A minibinder against a bacterial acyltransferase: reading an interface change by change

The surface addressed here poses a mixed chemical problem. The target, a bacterial acyltransferase, presents exposed aromatic side chains next to a greasy patch of aliphatic ones, and this patch is bordered by lysines and an arginine. A binder must cover the aromatic and aliphatic parts with well-fitted nonpolar groups, answer the positive charges, and satisfy the exposed backbone of the loops. No experiment stands behind what follows: the structures, and every judgement of better or worse binding, are a model's predictions.

Target sequence: MIRYRCFSVGNNLRADGDIPLIVGSGKIIIGDNVKIGNRNNWIVTSNLFEVPLLQIGNNTSINYQTTISVEEKVVIGNNCHIAGETRIYDNNSHALHYSNNRQMSKQDVAPVIIEDYVWLGLRSIILKGVHIGQGAVVAAGSVVTKNVPPMTLVGGNPARVIKQIKRGSEELD

Starting binder, 83 residues: SDEPLSLPKNFKGSQEYMSQLMEVPFLFEEYSETGDESAYKEAKRLAKKYIKEASKKNDEQSQYAIAMLKLMLEDAPVIFGLN

The two are predicted to dock like this:
């Protein structure tokens, strides 16, 4: 059960059908009113950091087939929407798979911080060390390699600023 | 107006607005995944409906919902990979 694996789980957790496949013994903290889609894979383990941390804030939804890989720390804030097939990595472990003589070191790891009200579009990829500012929107299929300013729509591979998110007219066209 | 968007700081009951905000992108994503034109049309219809309903209020939750729904309508091809 997810409550037995996690350090803490808030009220009203909803998992659509199945619970995440969780690998490793790292610390997982889940807030209130979190929704988790099917076929999620959470890899929370490290030979480099004593207590890897995955933290998910209140009222956040993480949709189907999301992969979260944590060597040090991944923090997802409150009121976030993470669309399906998203990948969030605080490490380069996939790239190191093809290196015969190189083991991961701390320089291959950097925390990922996703602030409140962030929207990650379908199949987006968040790479190590990225800090996504509050209210930002990441377009579908984007690969985010650098910090994203608050209240900003970004997209592409690598992701670039498309526009600032501003209060619009209350009238419809 | 060009005023900066205020994010709700203490968003009680956000489940209702998050459900509306999630429903629209799910339909756009369904169209993106399957080509189902009815999902696309319904996404646009619901977005416009929810904007109209939210416009009857002037709280932080409503302003956030309006801004996000308008962003989805204006930039759907980019946000959801529709082209």
């Amino acid at each position: 059960m997810i409550r037995y694996r996690c350090f803490s789980v808030g009220n009203n957790l909803r998992a659509d059908g199945d619970i995440p496949l969780i690998v490793g013994s790292g610390k997982i903290i889940i807030g209130d009113n979190v929704k988790i889609g099917n076929r999620n894979n959470w890899i929370v383990t490290s030979n480099l950091f004593e207590v890897p941390l995955l933290q998910i804030g209140n009222n956040t939804s993480i949709n189907y087939q999301t992969t979260i890989s944590v060597e040090e720390k991944v923090v997802i804030g409150n009121n976030c929407h993470i669309a399906g097939e998203t990948r969030i990595y605080d490490n380069n472990s996939h790239a190191l798979h093809y290196s015969n003589n190189r083991q991961m070191s701390k320089q291959d790891v950097a925390p990922v911080i996703i602030e409140d009200y962030v929207w990650l579009g379908l199949r987006s990829i968040i790479l190590k060390g990225v800090h996504i500012g509050q209210g930002a929107v990441v377009a579908a299929g984007s690969v985010v390699t650098k910090n994203v300013p608050p209240m900003t729509l970004v997209g592409g591979n690598p992701a670039r600023v498309i526009k600032q998110i501003k209060r619009g007219s209350e009238e419809l066209d | 107006s060009d005023e900066p968007l205020s994010l709700p700081k203490n968003f009680k009951g956000s489940q209702e607005y998050m459900s509306q905000l999630m429903e629209v992108p799910f339909l756009f994503e369904e169209y993106s995944e399957t080509g189902d034109e009815s999902a696309y049309k319904e996404a646009k219809r619901l977005a416009k409906k929810y904007i109209k309903e939210a416009s009857k209020k002037n709280d932080e939750q409503s302003q956030y919902a309006i801004a996000m729904l308008k962003l989805m309508l204006e930039d759907a091809p980019v946000i959801f990979g529709l082209n």

In the starting model, three parts of the binder met the target. Its N-terminal loop placed Leu5 and Leu7 against the target's Met151, with Leu7 also reaching Tyr117 and Gln134, while Pro8 and Phe11 lay on Tyr117. Helix 1 set Met22 and Phe26 on His81 and Pro25 on Trp119. Helix 3 supplied the longest stretch: Tyr64, Met68 and Met72 around Tyr117 and Trp119, Leu71 on Val137 and Ile165, Ile79 on Leu153, and Glu74 and Asp75 in salt bridges with Lys163. This design was the first baseline.

The first candidate carried Q15K + Y64F. Gln15, on helix 1, made only a slight contact with the target's Asn33; Tyr64, on helix 3, lay on Tyr117 and hydrogen-bonded to Trp119. The pair was predicted to bind about as tightly as the baseline, which was kept. Lys15 found no lasting partner, while Phe64 stayed on Tyr117 and added Met151. Nonpolar contact may have made up for the lost hydroxyl, though the two changes cannot be separated here.

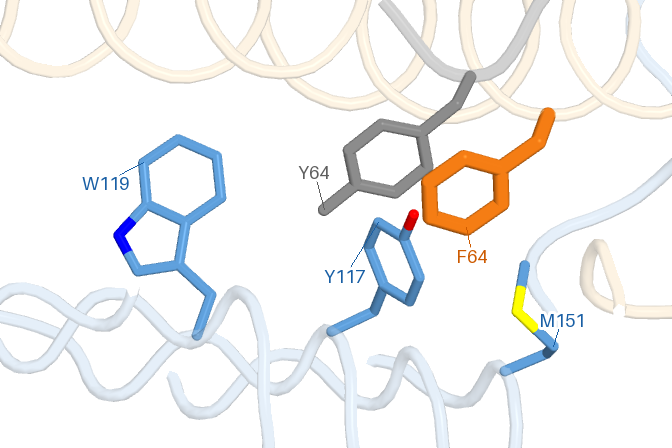
Y64F, with the old side chain in gray, the new one in orange and the target's Tyr117, Trp119 and Met151 in blue. The close-ups each come from a single predicted structure, whose polar contacts are dashed; only those that persist from model to model count as bonds in the text.

Next came K70Q alone. Lys70, on helix 3, used its side chain to hydrogen-bond to the target backbone at Ser169 and Glu171. Predicted binding was essentially unchanged, and the baseline stayed in place. Gln70 kept no lasting contact with the target, which suggests that the lysine's hydrogen bonds at this edge contributed little.

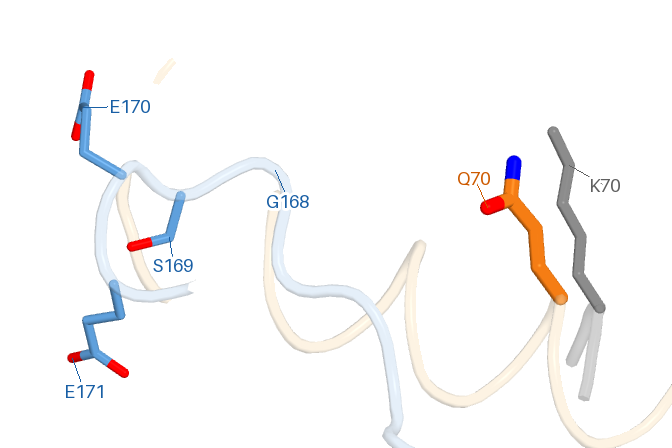
K70Q beside the target's Gly168, Ser169, Glu170 and Glu171.

The candidate S14N + E29N altered the N-terminal loop and helix 1. Ser14 had no lasting contact with the target, and Glu29 only brushed Ala83 and Leu122. The model predicted far weaker binding, so the baseline was retained. It also gave no dependable bound arrangement for this variant, so new contacts cannot be read. The modest old contacts do not explain so large a loss, and the two changes were not separated.

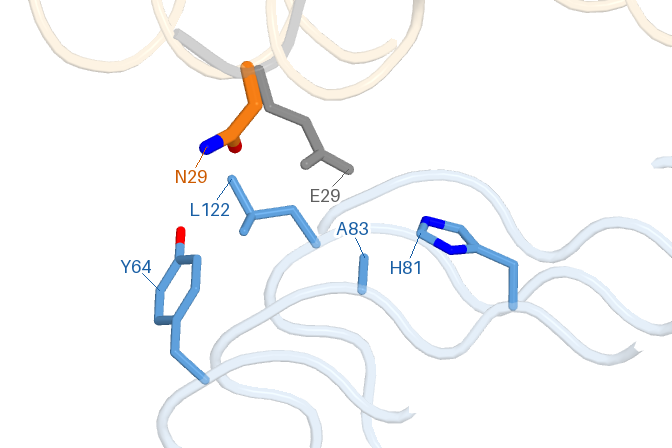
E29N laid onto the earlier design's pose, near the target's Tyr64, His81, Ala83 and Leu122.

L82I changed a residue in the C-terminal loop, where Leu82 had no lasting contact with the target. The candidate was predicted to bind with much the same strength, and the baseline did not change. Ile82 was equally remote from the target; swapping one aliphatic side chain for another of the same size would be expected to matter little there.

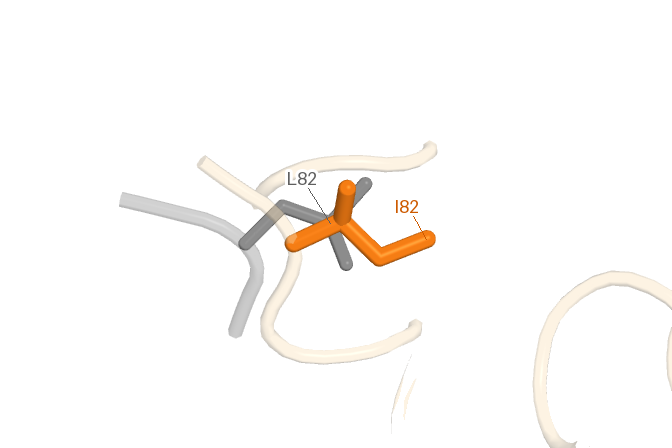
L82I, with no target residue close enough to be drawn.

S14D returned to the loop position just before helix 1, this time by itself. Ser14 touched nothing on the target for long. Predicted affinity was level with the baseline, which was again kept. Asp14 made no lasting contact either, so its added charge probably had no close partner on the target.

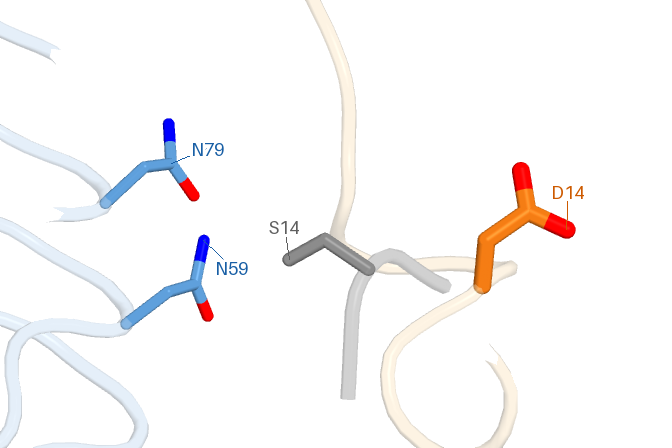
S14D, with the target's Asn59 and Asn79 nearby.

The next candidate combined E3W + L7A + I79F. Glu3 paired with Arg167 through both its backbone and a salt bridge; Leu7 lay on Tyr117, Gln134 and Met151; Ile79, near the end of helix 3, rested on Leu153 while its backbone hydrogen-bonded to that of Ala140. This trio was predicted to bind far more weakly, and the baseline stood. With no trustworthy bound arrangement, the new contacts are unknown. Losing a charge, shrinking one nonpolar side chain and enlarging another could each have hurt, but the share of each is unresolved.

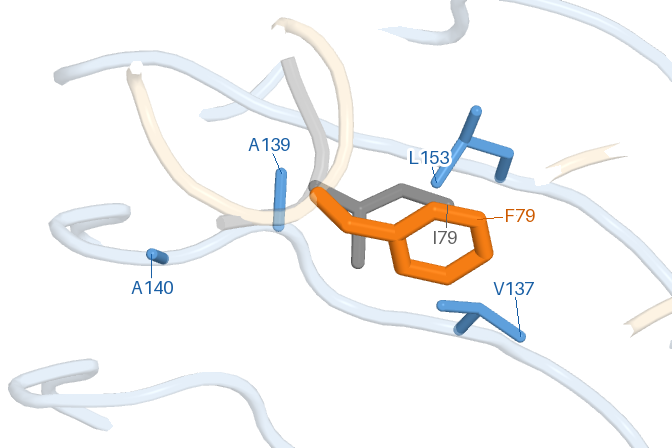
I79F laid onto the earlier design's pose, near the target's Val137, Ala139, Ala140 and Leu153.

K12I + G13L + Y64F brought two nonpolar side chains into the N-terminal loop and Phe at position 64 again. Lys12 and Gly13 had no lasting target contact, while Tyr64 had its place on Tyr117 and its hydrogen bond to Trp119. The candidate was predicted to bind more tightly and became the new baseline. Leu13 now lay on Tyr117 and hydrogen-bonded to it through its backbone; Ile12 grazed the same residue, and Phe64 touched Tyr117 and Met151. More nonpolar cover over the tyrosine is a plausible reason, but the gain belongs to the three changes together.

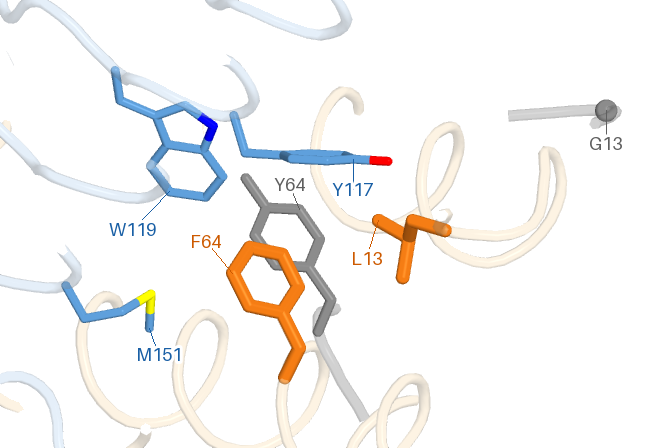
Y64F and G13L around the target's Tyr117, Trp119 and Met151.

In A47G + K57H, Ala47 sat on helix 2 and Lys57 in the loop before helix 3, neither in lasting contact with the target. The pair was predicted to bind more tightly than the baseline and replaced it. Gly47 and His57 still made no lasting contact. Elsewhere Leu71 gained Leu153, while Met68 and Met72 lost Trp119. These mixed shifts do not explain the improvement.

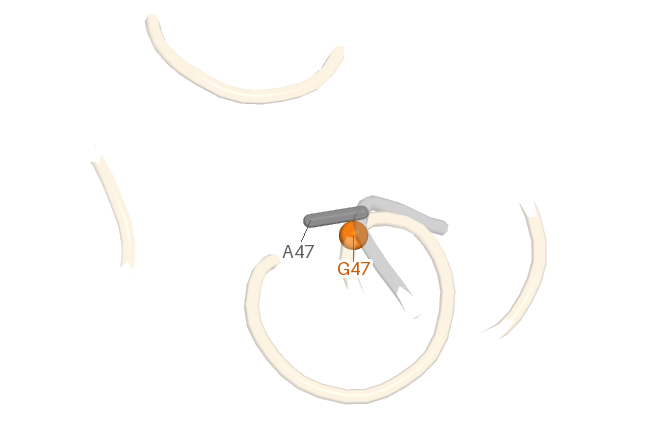
A47G, with no target residue close enough to be drawn.

D2Q + K70N was tried on this updated design. Asp2 had no lasting contact; Lys70 now hydrogen-bonded to the backbone of Ser169 and lay against Leu172. Predicted binding was indistinguishable from the baseline, which was not replaced. Gln2 gained a backbone hydrogen bond to Lys166, whereas the shorter Asn70 only grazed Gly168. The gain and the loss may have offset each other.

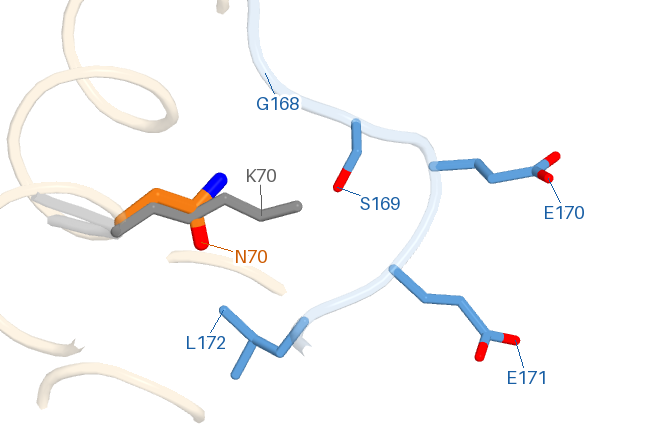
K70N near the target's Gly168, Ser169, Glu170, Glu171 and Leu172.

E3L + I79L + F80Y changed both ends of the binder. Glu3 touched Lys166 and Arg167 lightly, Ile79 rested on Val137 and Leu153 with its backbone bond to Ala140, and Phe80 lay on Trp119. The model predicted far weaker binding, and the baseline was kept. Leu3 lay on Arg167 and bonded to its backbone; Leu79 kept Leu153 and the Ala140 bond but lost Val137; Tyr80 left Trp119 and only grazed Ala140. The lost nonpolar contacts point in the right direction, yet they seem modest beside the size of the drop, and no single change can be blamed.

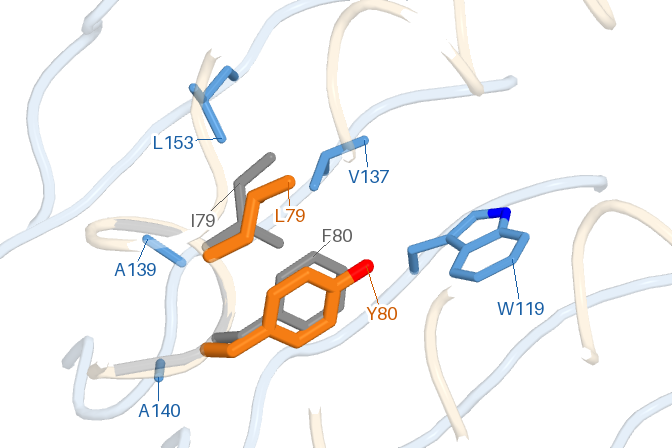
I79L and F80Y near the target's Trp119, Val137, Ala139, Ala140 and Leu153.

A67V was a lone change on helix 3, where Ala67 lightly touched Ile165, Lys166 and Gly168. The candidate was predicted to bind more weakly, leaving the baseline as it was. Val67 made fuller contact with Ile165 and Lys166, but Ile66 lost Gly168, Leu71 lost Leu153 and Phe80 lost Trp119. The larger side chain may have gained its own contact at its neighbors' expense.

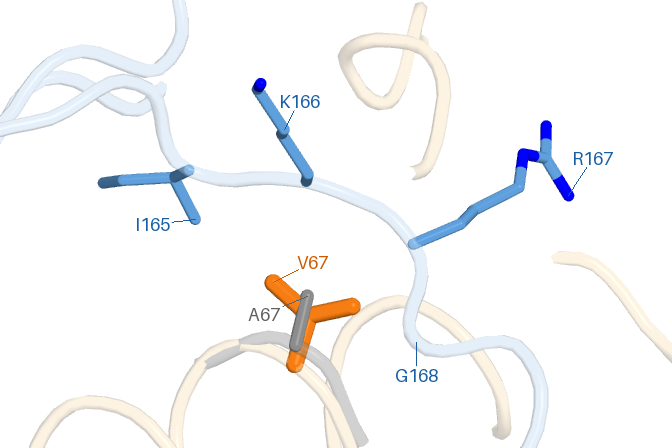
A67V near the target's Ile165, Lys166, Arg167 and Gly168.

I79A tested position 79 by itself. Ile79 covered Val137 and Leu153 and held its backbone bond to Ala140. This candidate was predicted to bind far more weakly, and the baseline remained. Ala79 merely grazed Gly121, Leu122 and Ala140, and the salt bridge between Glu74 and Lys163 also disappeared. The small side chain probably could not fill the space that isoleucine had occupied.

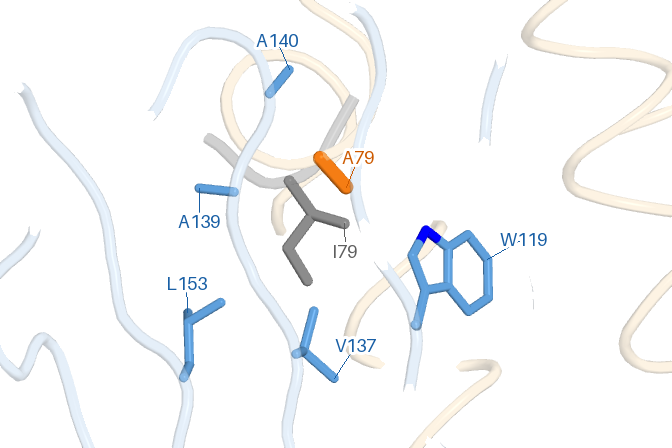
I79A near the target's Trp119, Val137, Ala139, Ala140 and Leu153.

F11I + E74D paired a loop change with one on helix 3. Phe11 lay on Tyr117 and hydrogen-bonded to it through its backbone; Glu74 formed a salt bridge with Lys163. Binding was predicted to be weaker, so the baseline held. Ile11 kept the backbone bond but lost the side-chain contact, and the shorter Asp74 no longer reached a lasting partner. Either loss could have contributed.

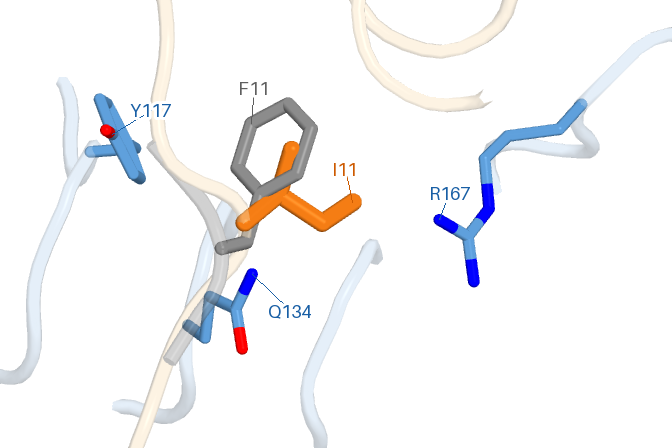
F11I near the target's Tyr117, Gln134 and Arg167.

P25L stood alone on helix 1, where Pro25 rested on Trp119. The candidate was predicted to bind more tightly and became the baseline. Leu25 kept Trp119 and added His81; Glu29 also settled on His81, and Met68 and Met72 lay on Trp119 again, although Phe80 lost it. Wider nonpolar contact with the two aromatic residues is the likely reason.

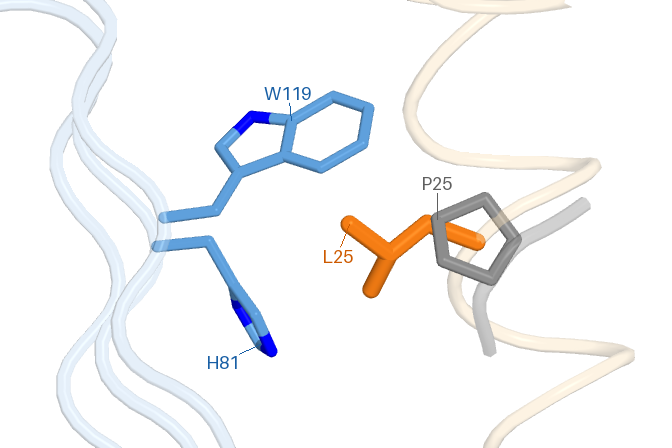
P25L between the target's His81 and Trp119.

I12L + K70R came next. Ile12 grazed Tyr117, and Lys70 lay on Gly168. The prediction showed no meaningful difference, and the baseline was left alone. Leu12 made the same light contact, while Arg70 kept Gly168 and added Leu172. Both replacements preserved the general character of the originals, which fits the flat result.

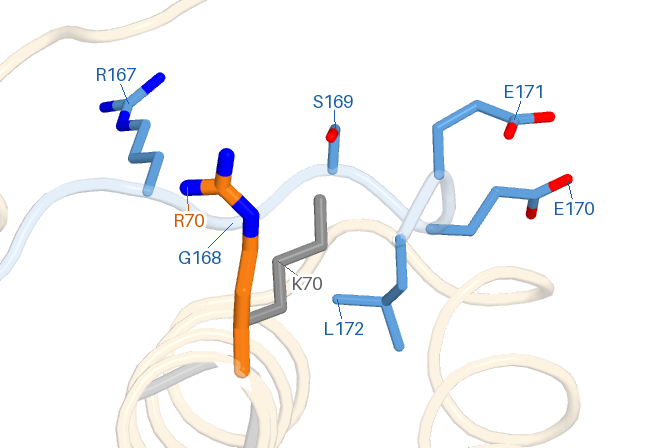
K70R near the target's Arg167, Gly168, Ser169, Glu170, Glu171 and Leu172.

The last candidate was E3D + Q63I + L71E. Glu3 held a backbone bond with Arg167, Gln63 lightly touched Arg167, and Leu71 covered Val137, Leu153, Lys163 and Ile165. It was predicted to bind more weakly and was not adopted. Asp3 lost its lasting contact, Ile63 lay on Arg167, and Glu71 gained a salt bridge with Lys163 but gave up Val137 and Leu153. Putting a charge where a nonpolar side chain had been may have cost more than the salt bridge returned, though the three changes were not separated.

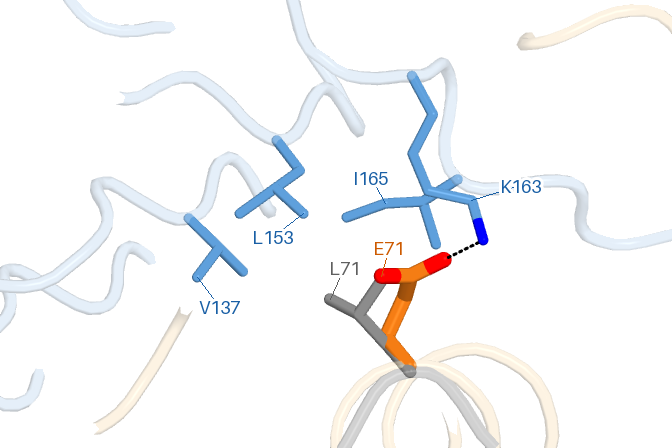
L71E near the target's Val137, Leu153, Lys163 and Ile165.

The best design overall was therefore the one that arose with P25L. It carries K12I + G13L + P25L + A47G + K57H + Y64F and is predicted to bind far more tightly than the starting binder.

Final binder: SDEPLSLPKNFILSQEYMSQLMEVLFLFEEYSETGDESAYKEAKRLGKKYIKEASKHNDEQSQFAIAMLKLMLEDAPVIFGLN

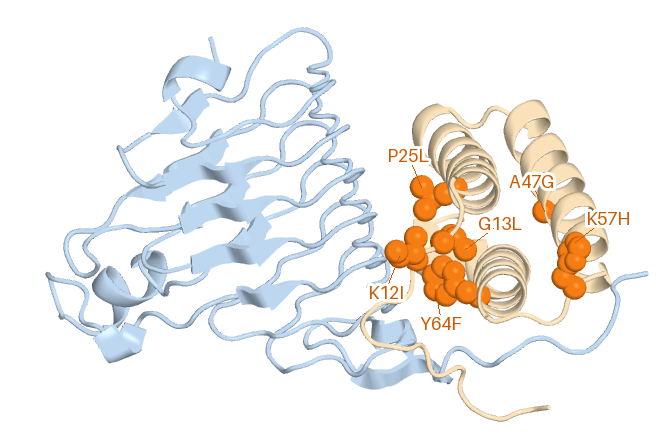
The whole final complex, with the target in pale blue, the binder in pale orange and the side chains that differ from the start as orange spheres.

For this target, the predictions favor a binder that covers Tyr117, Trp119 and His81 with nonpolar side chains. Leu25 has the clearest support, since it was tested alone. Leu13 and Phe64 belong to a favorable combination, and Phe11 is best kept, with the caution that its replacement was tested alongside E74D.

At the aliphatic patch, Ile79 matters most. Alanine alone was predicted to be severely damaging, and the phenylalanine and leucine versions also fared badly, though in combinations. Leu71 should probably stay nonpolar, and position 67 should stay small, as valine there was unfavorable by itself.

Around Lys163, the acids at 74 and 75 suit the charge, and the longer Glu74 keeps a salt bridge that Asp74 did not. Glu3 is a sensible choice beside Arg167, but all its replacements were tested in company. Position 70 appears tolerant: glutamine, asparagine and arginine all left the prediction unchanged, the last two with a partner change. The benefit of Gly47 with His57 is worth keeping but remains unexplained. What to avoid is trimming or overfilling the nonpolar core, burying a charge within it, or assuming that each new contact must improve binding.